User: The target is UPF0178 protein Sala_2376 from Sphingopyxis alaskensis.

Target sequence: MSAPVILVDADACPVKEEIYRVAWRHGAKVKVVSNSRLRVPDHPLIERVVVSDGFDAADDWIAEAANAQSIVVTADILLADRALKAGASVLAPNGKPFTLASIGPAIATRAIMADLRAGMGEGVGGPPPFSKADRARFLQALDAALVRVKRGLA

Starting minibinder: SFSSDELELLMAKAYKSILDAVKSGDVGLYKDYKKNKEELKDYKKQLEKKMKEEGATSDEREQLRDVNIIVNGKKFQEKEKEFLDKYGKEVSQ

The two are predicted to dock like this:
């Protein structure tokens, strides 16, 4: 049975340190994917994956690498859809899971919501603060996902 | 329970109803819109109650901010007015 692999969409991920902590506890490999040369810990489990500057290059790499032993961390709903269809578990940085059952409706809902919010545009809802509770929820969700993948239940 | 996915589904359902009503002139879809908007207001009230009694996560605080802005926002008001201006005599039947 292969070890679990965490695939990180790194350019906008606020929880990299949380990922490393959980990965080390579980003996899971982490692939940190970006189009830039990000600093990562010097550790056998942590791999930096540098992709081209092309739009979608990181998404394409992650979607092609994803499988049933993978956990993908991303806020990108279209990457999430591709990764789920490849058999991966997918978590947003705020700890919320994406699922095959919910992803299609969520994409359609996103389009309607974009139109709804377009008329409100300016000054509406600046980015919410990323709280201690958000980090705790992410840690718990990633830990649970790794346990599930190790058991072969994913 | 209170998730951003649930809130977005409720908001999208209400907005799609009024968009479809405006496009078609169907009074039944307009009535569906009014019902769906009331469901959204009820969700807001339940979330406010939960915050008062138990506190809220950052996700729940974001949800409440979004629903307050959107439910009272001009997008719903403008589409509702558009429907009533075009088809208002049919609603009174």
């Amino acid at each position: 049975m292969s070890a679990p692999v965490i695939l990180v969409d790194a350019d906008a991920c606020p929880v990299k340190e949380e990922i490393y902590r959980v990965a080390w506890r579980h003996g899971a490999k982490v692939k940190v994917v970006s189009n830039s040369r990000l600093r990562v810990p010097d550790h056998p489990l942590i791999e930096r994956v540098v992709v081209s500057d092309g739009f979608d290059a990181a998404d394409d790499w992650i979607a092609e690498a994803a499988n049933a032993q993978s956990i993908v961390v991303t806020a990108d709903i279209l990457l999430a859809d591709r990764a789920l269809k490849a058999g991966a578990s997918v978590l947003a940085p705020n700890g919320k899971p994406f699922t095959l059952a919910s992803i299609g409706p969520a994409i359609a809902t996103r389009a309607i919501m974009a139109d709804l919010r377009a008329g409100m545009g300016e000054g509406v809802g600046g980015p919410p603060p990323f709280s201690k509770a958000d980090r705790a929820r992410f840690l718990q969700a990633l830990d649970a996902a790794l346990v599930r993948v190790k058991r072969g239940l994913a | 329970s209170f998730s951003s996915d649930e809130l977005e589904l409720l908001m999208a359902k209400a907005y799609k109803s009024i968009l479809d009503a405006v496009k078609s002139g169907d009074v039944g879809l307009y009535k569906d819109y009014k019902k769906n908007k009331e469901e959204l207001k009820d969700y807001k009230k339940q979330l406010e109650k939960k915050m008062k009694e138990e506190g809220a996560t950052s996700d729940e605080r974001e949800q409440l901010r979004d629903v307050n802005i959107i439910v009272n926002g001009k997008k719903f008001q403008e589409k509702e007015k558009e429907f009533l201006d075009k088809y208002g005599k049919e609603v009174s039947q």

All structures and outcomes here are computed predictions, untested by experiment.

What happens in the first trial, with leucine in place of binder Tyr15 and serine in place of Ile69?

Advisor: Predicted affinity falls, so the starting design remains the parent sequence. The changes sit in helices 1 and 3, but neither design docks reliably enough for contacts to explain the drop.

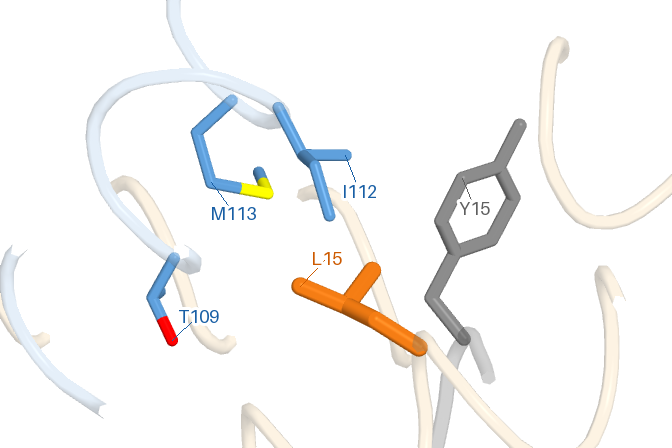
Leucine in place of Tyr15 near target Thr109, Ile112 and Met113, with the old binder overlaid on the new pose, the old side chain gray, the new one orange and target residues blue. Throughout, dashed lines are the polar contacts of just the one model drawn; the text counts only contacts that most of the models share.

User: What about serine in place of Leu9 and phenylalanine in place of Ile70?

Advisor: Predicted binding is about the same, and neither change is kept. Phe70 in helix 3 rests against target Leu116, Arg117 and Met120, while Ser9 in helix 1 grazes target Thr109. The parent sequence offers no dependable contacts for comparison.

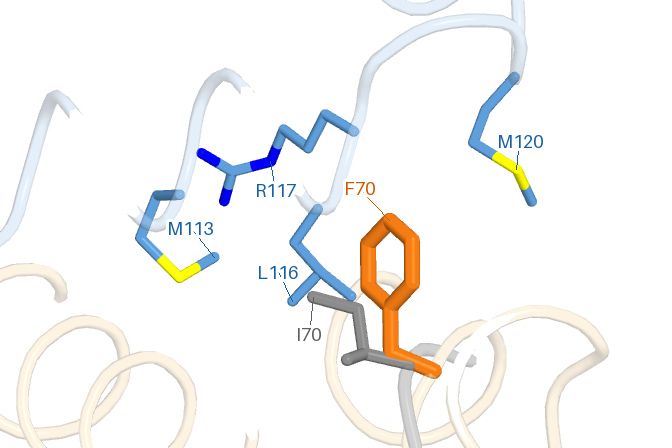
Phenylalanine in place of Ile70, with target Met113, Leu116, Arg117 and Met120.

User: And isoleucine in place of Ala12?

Advisor: Predicted affinity rises, and this becomes the parent sequence. The binder now has a well-defined placement, with Ile12 in helix 1 against target Thr109, Ile112 and Met113. The larger, branched side chain probably covers this mostly nonpolar helical face better than alanine can.

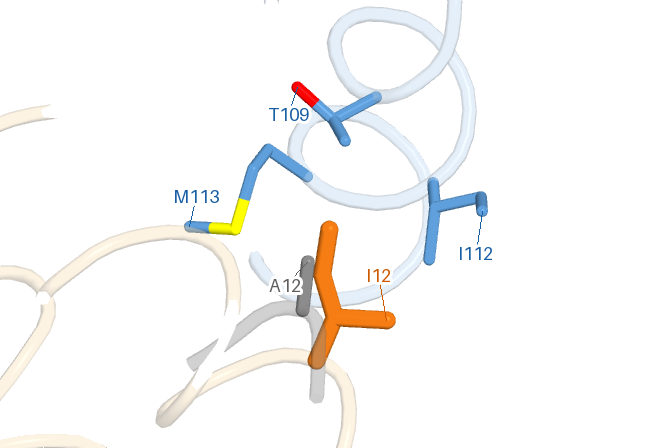
Isoleucine in place of Ala12, with target Thr109, Ile112 and Met113.

User: How do isoleucine in place of Met11 and serine in place of Ala56 fare?

Advisor: The pair underperforms in silico and is dropped. In the parent sequence, Met11 in helix 1 meets target Met113, and the backbone of loop residue Ala56 hydrogen-bonds to target Ser131. The variant's placement is uncertain, and neither change can be blamed individually.

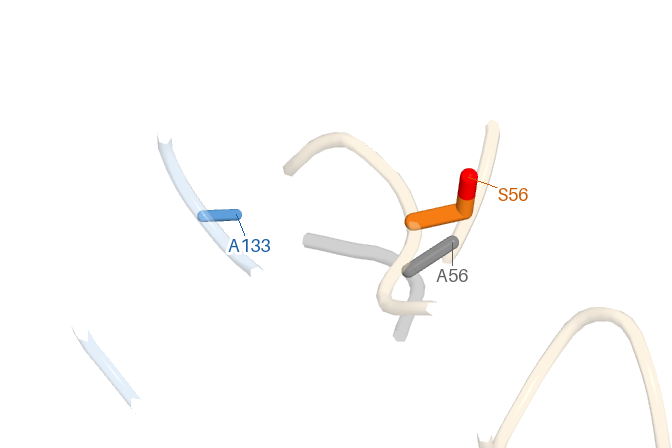
Serine in place of Ala56, with target Ala133.

User: What about isoleucine in place of Tyr15 and leucine in place of Lys75?

Advisor: Predicted binding is weaker, so the parent sequence stays. Tyr15 lies against target Ile112, Leu116 and Met120 and hydrogen-bonds to Asp115, while Lys75 in helix 4 also touches target Met120. The variant has no reliable docking, perhaps partly because isoleucine lacks tyrosine's ring and hydroxyl.

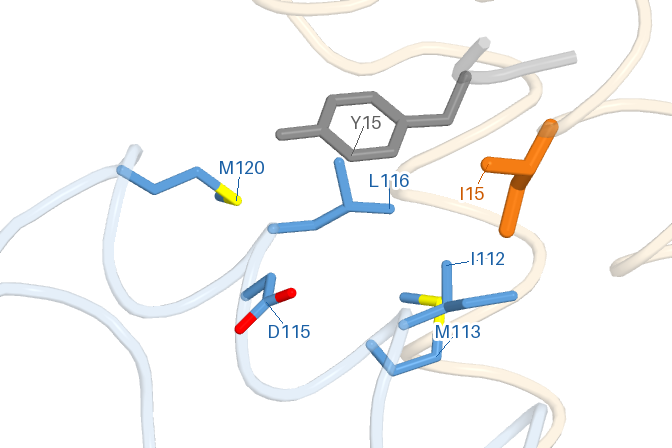
Isoleucine in place of Tyr15, with target Ile112, Asp115, Leu116 and Met120.

User: And tyrosine in place of Asp59 with glutamine in place of Ile69?

Advisor: This helix 3 pair scores below the parent sequence and is discarded. Asp59's salt bridge to target Arg137 gives way to tyrosine packing against target Asn94 and Lys96. Polar Gln69 retains isoleucine's contacts with target Leu116 and Met120 but loses Arg117 and Gly121. The binder also shifts, separating Met11 from target Met113 and Ile12 from target Ile112, and new helix 1 contacts apparently fail to compensate.

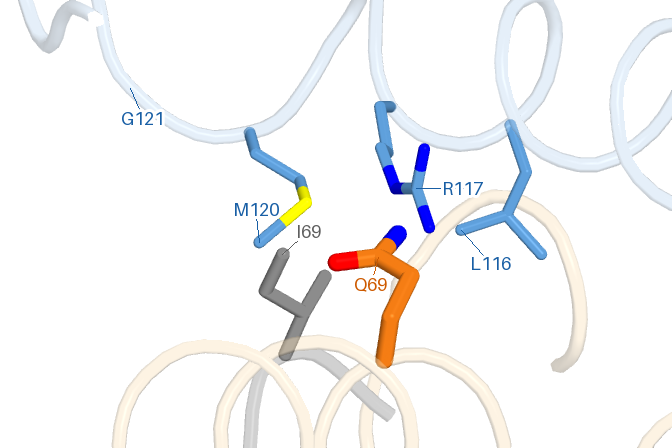
Glutamine in place of Ile69, with target Leu116, Arg117, Met120 and Gly121.

User: What does glutamate in place of Asp66 do?

Advisor: It is predicted to weaken binding greatly and is not kept. Asp66 in helix 3 touches target Met113 and forms a salt bridge with target Arg117. Glutamate preserves the charge yet leaves the docking uncertain, suggesting that side-chain length matters here.

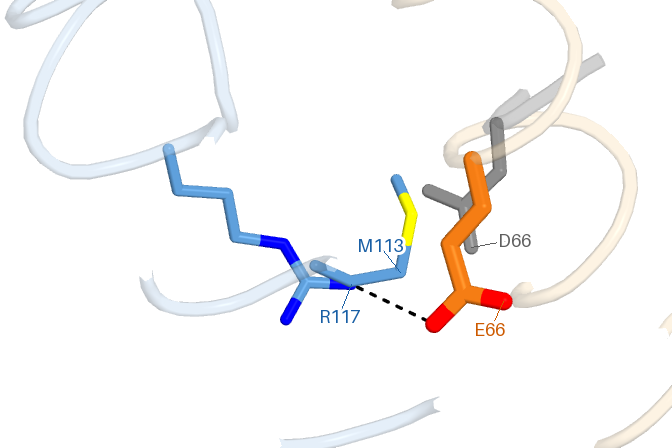
Glutamate in place of Asp66, with target Met113 and Arg117.

User: What about leucine in place of Tyr15 and lysine in place of Arg65?

Advisor: Predicted affinity falls sharply, and the parent sequence stands. Arg65 in helix 3 hydrogen-bonds to the backbone of target Gly125 and Gly126, whereas the variant cannot be placed with confidence. Lysine may not span that loop as arginine's broad tip does, and leucine cannot reproduce Tyr15's hydrogen bond to target Asp115.

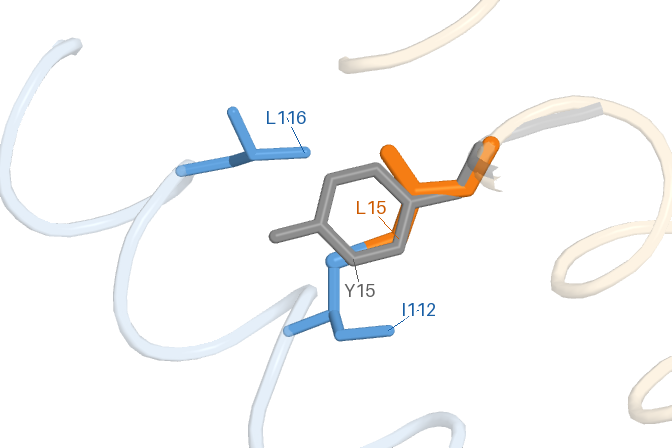
Leucine in place of Tyr15 near target Ile112 and Leu116, with the old binder overlaid on the new pose.

User: And tyrosine in place of Gly55 with leucine in place of Glu62?

Advisor: Predicted binding is stronger, and both enter the parent sequence. In helix 3, Leu62 trades glutamate's salt bridge with target Arg117 for packing against it, and still meets target Pro128. Loop residue Tyr55 brushes target Ala133, where glycine has no steady contact, and binder Phe76 gains contact with target Leu116. Leucine may suit the proline ring and arginine's hydrocarbon stem, though this trial does not separate the changes.

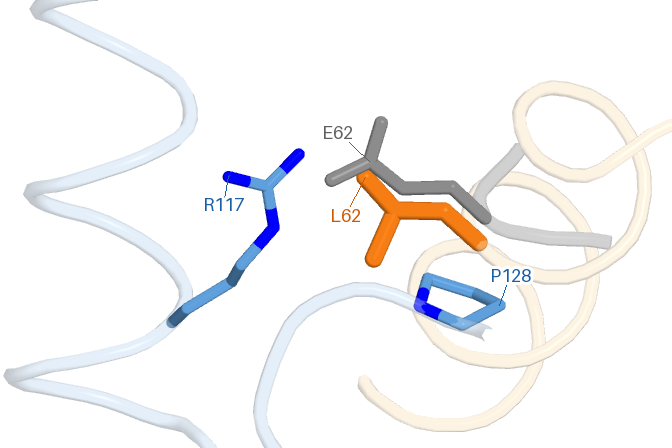
Leucine in place of Glu62, with target Arg117 and Pro128.

User: How about tyrosine in place of Ile12 and valine in place of Leu62?

Advisor: The variant scores far below the parent sequence and is set aside. Its placement is unresolved. Tyrosine may be too bulky for Ile12's spot against target Thr109 and Ile112, or valine too short to match Leu62's reach to target Arg117 and Pro128.

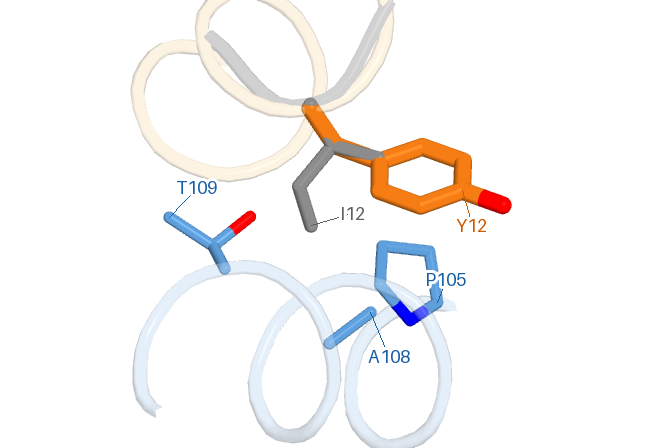
Tyrosine in place of Ile12 near target Pro105, Ala108 and Thr109, with the old binder overlaid on the new pose.

User: What follows from isoleucine in place of Met11 and glycine in place of Tyr55?

Advisor: Predicted affinity falls steeply, so neither is kept. Local contacts do not explain it: position 11 still meets target Met113, and position 55 still skims target Ala133. Losses elsewhere may contribute despite some gains, as Tyr15 leaves target Ile112 and Met120, and Ser58 loses a hydrogen bond to target Asp134.

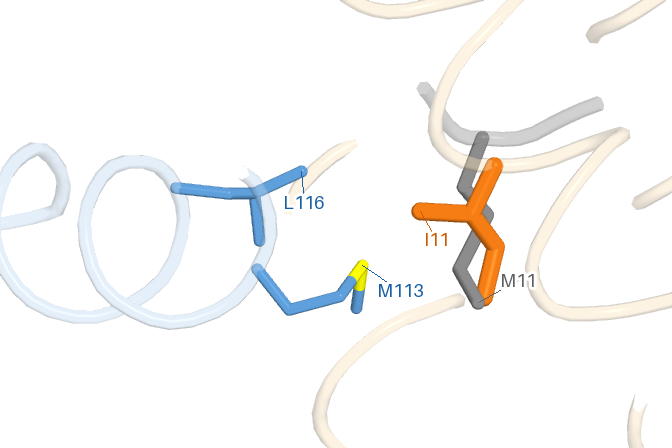
Isoleucine in place of Met11, with target Met113 and Leu116.

User: And leucine in place of Tyr15 with serine in place of Ala56?

Advisor: Together they are predicted to weaken binding, leaving the parent sequence unchanged. Leu15 keeps target Leu116 but loses Ile112, Met120 and the hydrogen bond to Asp115. Ser56, like alanine, only grazes target Ser131 and Ala133. Losing tyrosine seems the likelier cause, though contacts also rearrange elsewhere.

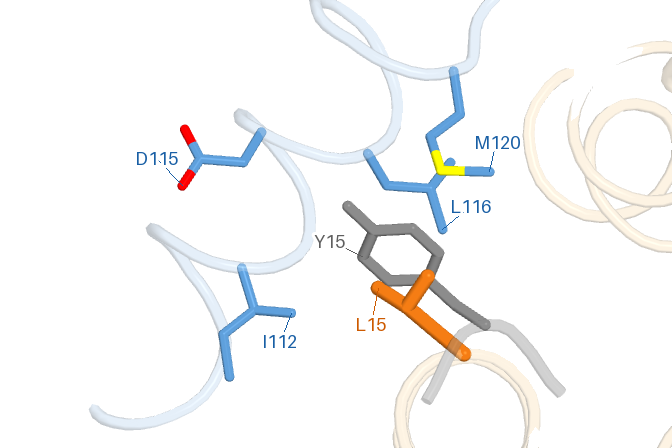
Leucine in place of Tyr15, with target Ile112, Asp115, Leu116 and Met120.

User: What about asparagine in place of Glu8 and serine in place of Arg61?

Advisor: This design outperforms the parent sequence in silico by a wide margin and replaces it. In helix 1, Asn8 rests against target Thr109, replacing glutamate's hydrogen bond. In helix 3, Ser61 touches target Pro128 as arginine does. Binder Ser58 now meets that proline too, and Ala56 and Lys74 gain backbone hydrogen bonds to target Ser131 and Glu122, respectively. The shorter side chains may let the binder settle closer, but their separate contributions are unknown.

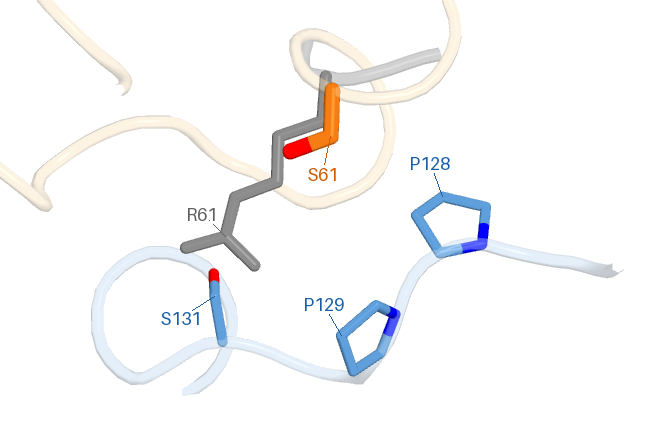
Serine in place of Arg61, with target Pro128, Pro129 and Ser131.

User: What does asparagine in place of Lys74 do?

Advisor: Predicted binding is much weaker, so lysine stays. Lys74 in helix 4 both packs against target Glu122 and hydrogen-bonds to it through the backbone, while the variant lacks a dependable docking. Since asparagine has the same backbone, lysine's length, charge or greater preference for helices may be what matters.

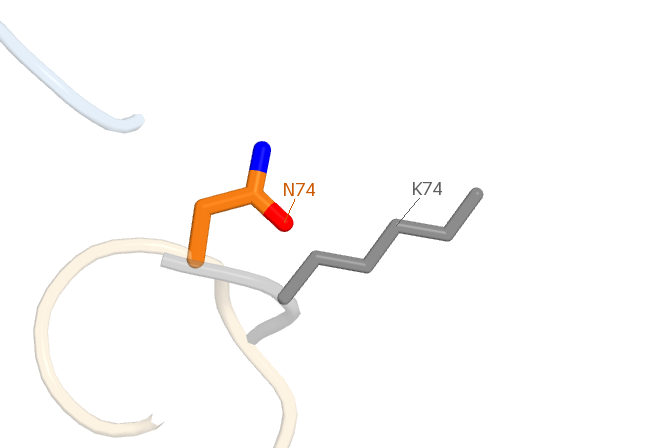
Asparagine in place of Lys74, with the old binder overlaid on the new pose.

User: And tryptophan in place of Tyr55 with methionine in place of Ala56?

Advisor: Predicted affinity is essentially unchanged, and the pair is not adopted. Trp55 lies against target Lys132, Ala133 and Ala136, beyond tyrosine's light touch, and Met56 preserves the backbone bond to target Ser131. Lost contacts with target Asn94, Glu122 and Pro128 may offset the added packing.

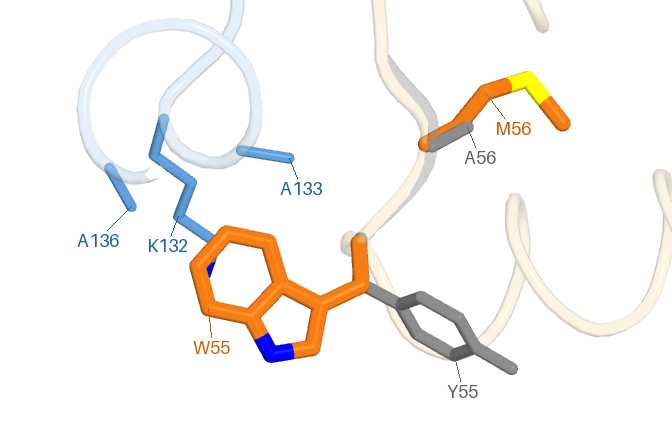
Tryptophan in place of Tyr55 and methionine in place of Ala56, with target Lys132, Ala133 and Ala136.

User: Which design is best overall, and what does this target want from a binder?

Advisor: The best carries Asn8, Ile12, Tyr55, Ser61 and Leu62, with a confidently modelled interface and far stronger predicted binding than the start.

Its sequence: SFSSDELNLLMIKAYKSILDAVKSGDVGLYKDYKKNKEELKDYKKQLEKKMKEEYATSDESLQLRDVNIIVNGKKFQEKEKEFLDKYGKEVSQ

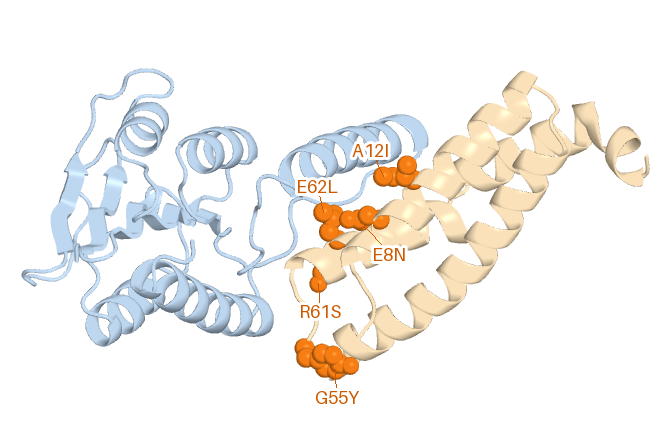
The final complex, with the target pale blue, the binder pale orange and side chains that differ from the start as orange spheres.

The predictions favor nonpolar cover for the target helix from Thr109 to Met120, supplied by binder Met11, Ile12, Tyr15, Ile69, Ile70 and Phe76. Isoleucine at 12 is the only gain isolated by a single change, while tyrosine at 15 offers both a ring and a hydrogen bond.

Around that patch, they favor a short acid at binder position 66 for target Arg117 and lysine at 74 for target Glu122. Paired changes give more tentative support to Asp59 for target Arg137, Arg65 for the target's glycine loop, Leu62 against target Pro128, short polar residues at 8 and 61, and an aromatic residue at 55.

They disfavor designs with aliphatic replacements for Tyr15, a bulky ring at 12 or polar residues at 69, although each appears only alongside another change. Even conservative swaps deserve caution, as glutamate at 66 alone sharply lowers predicted affinity.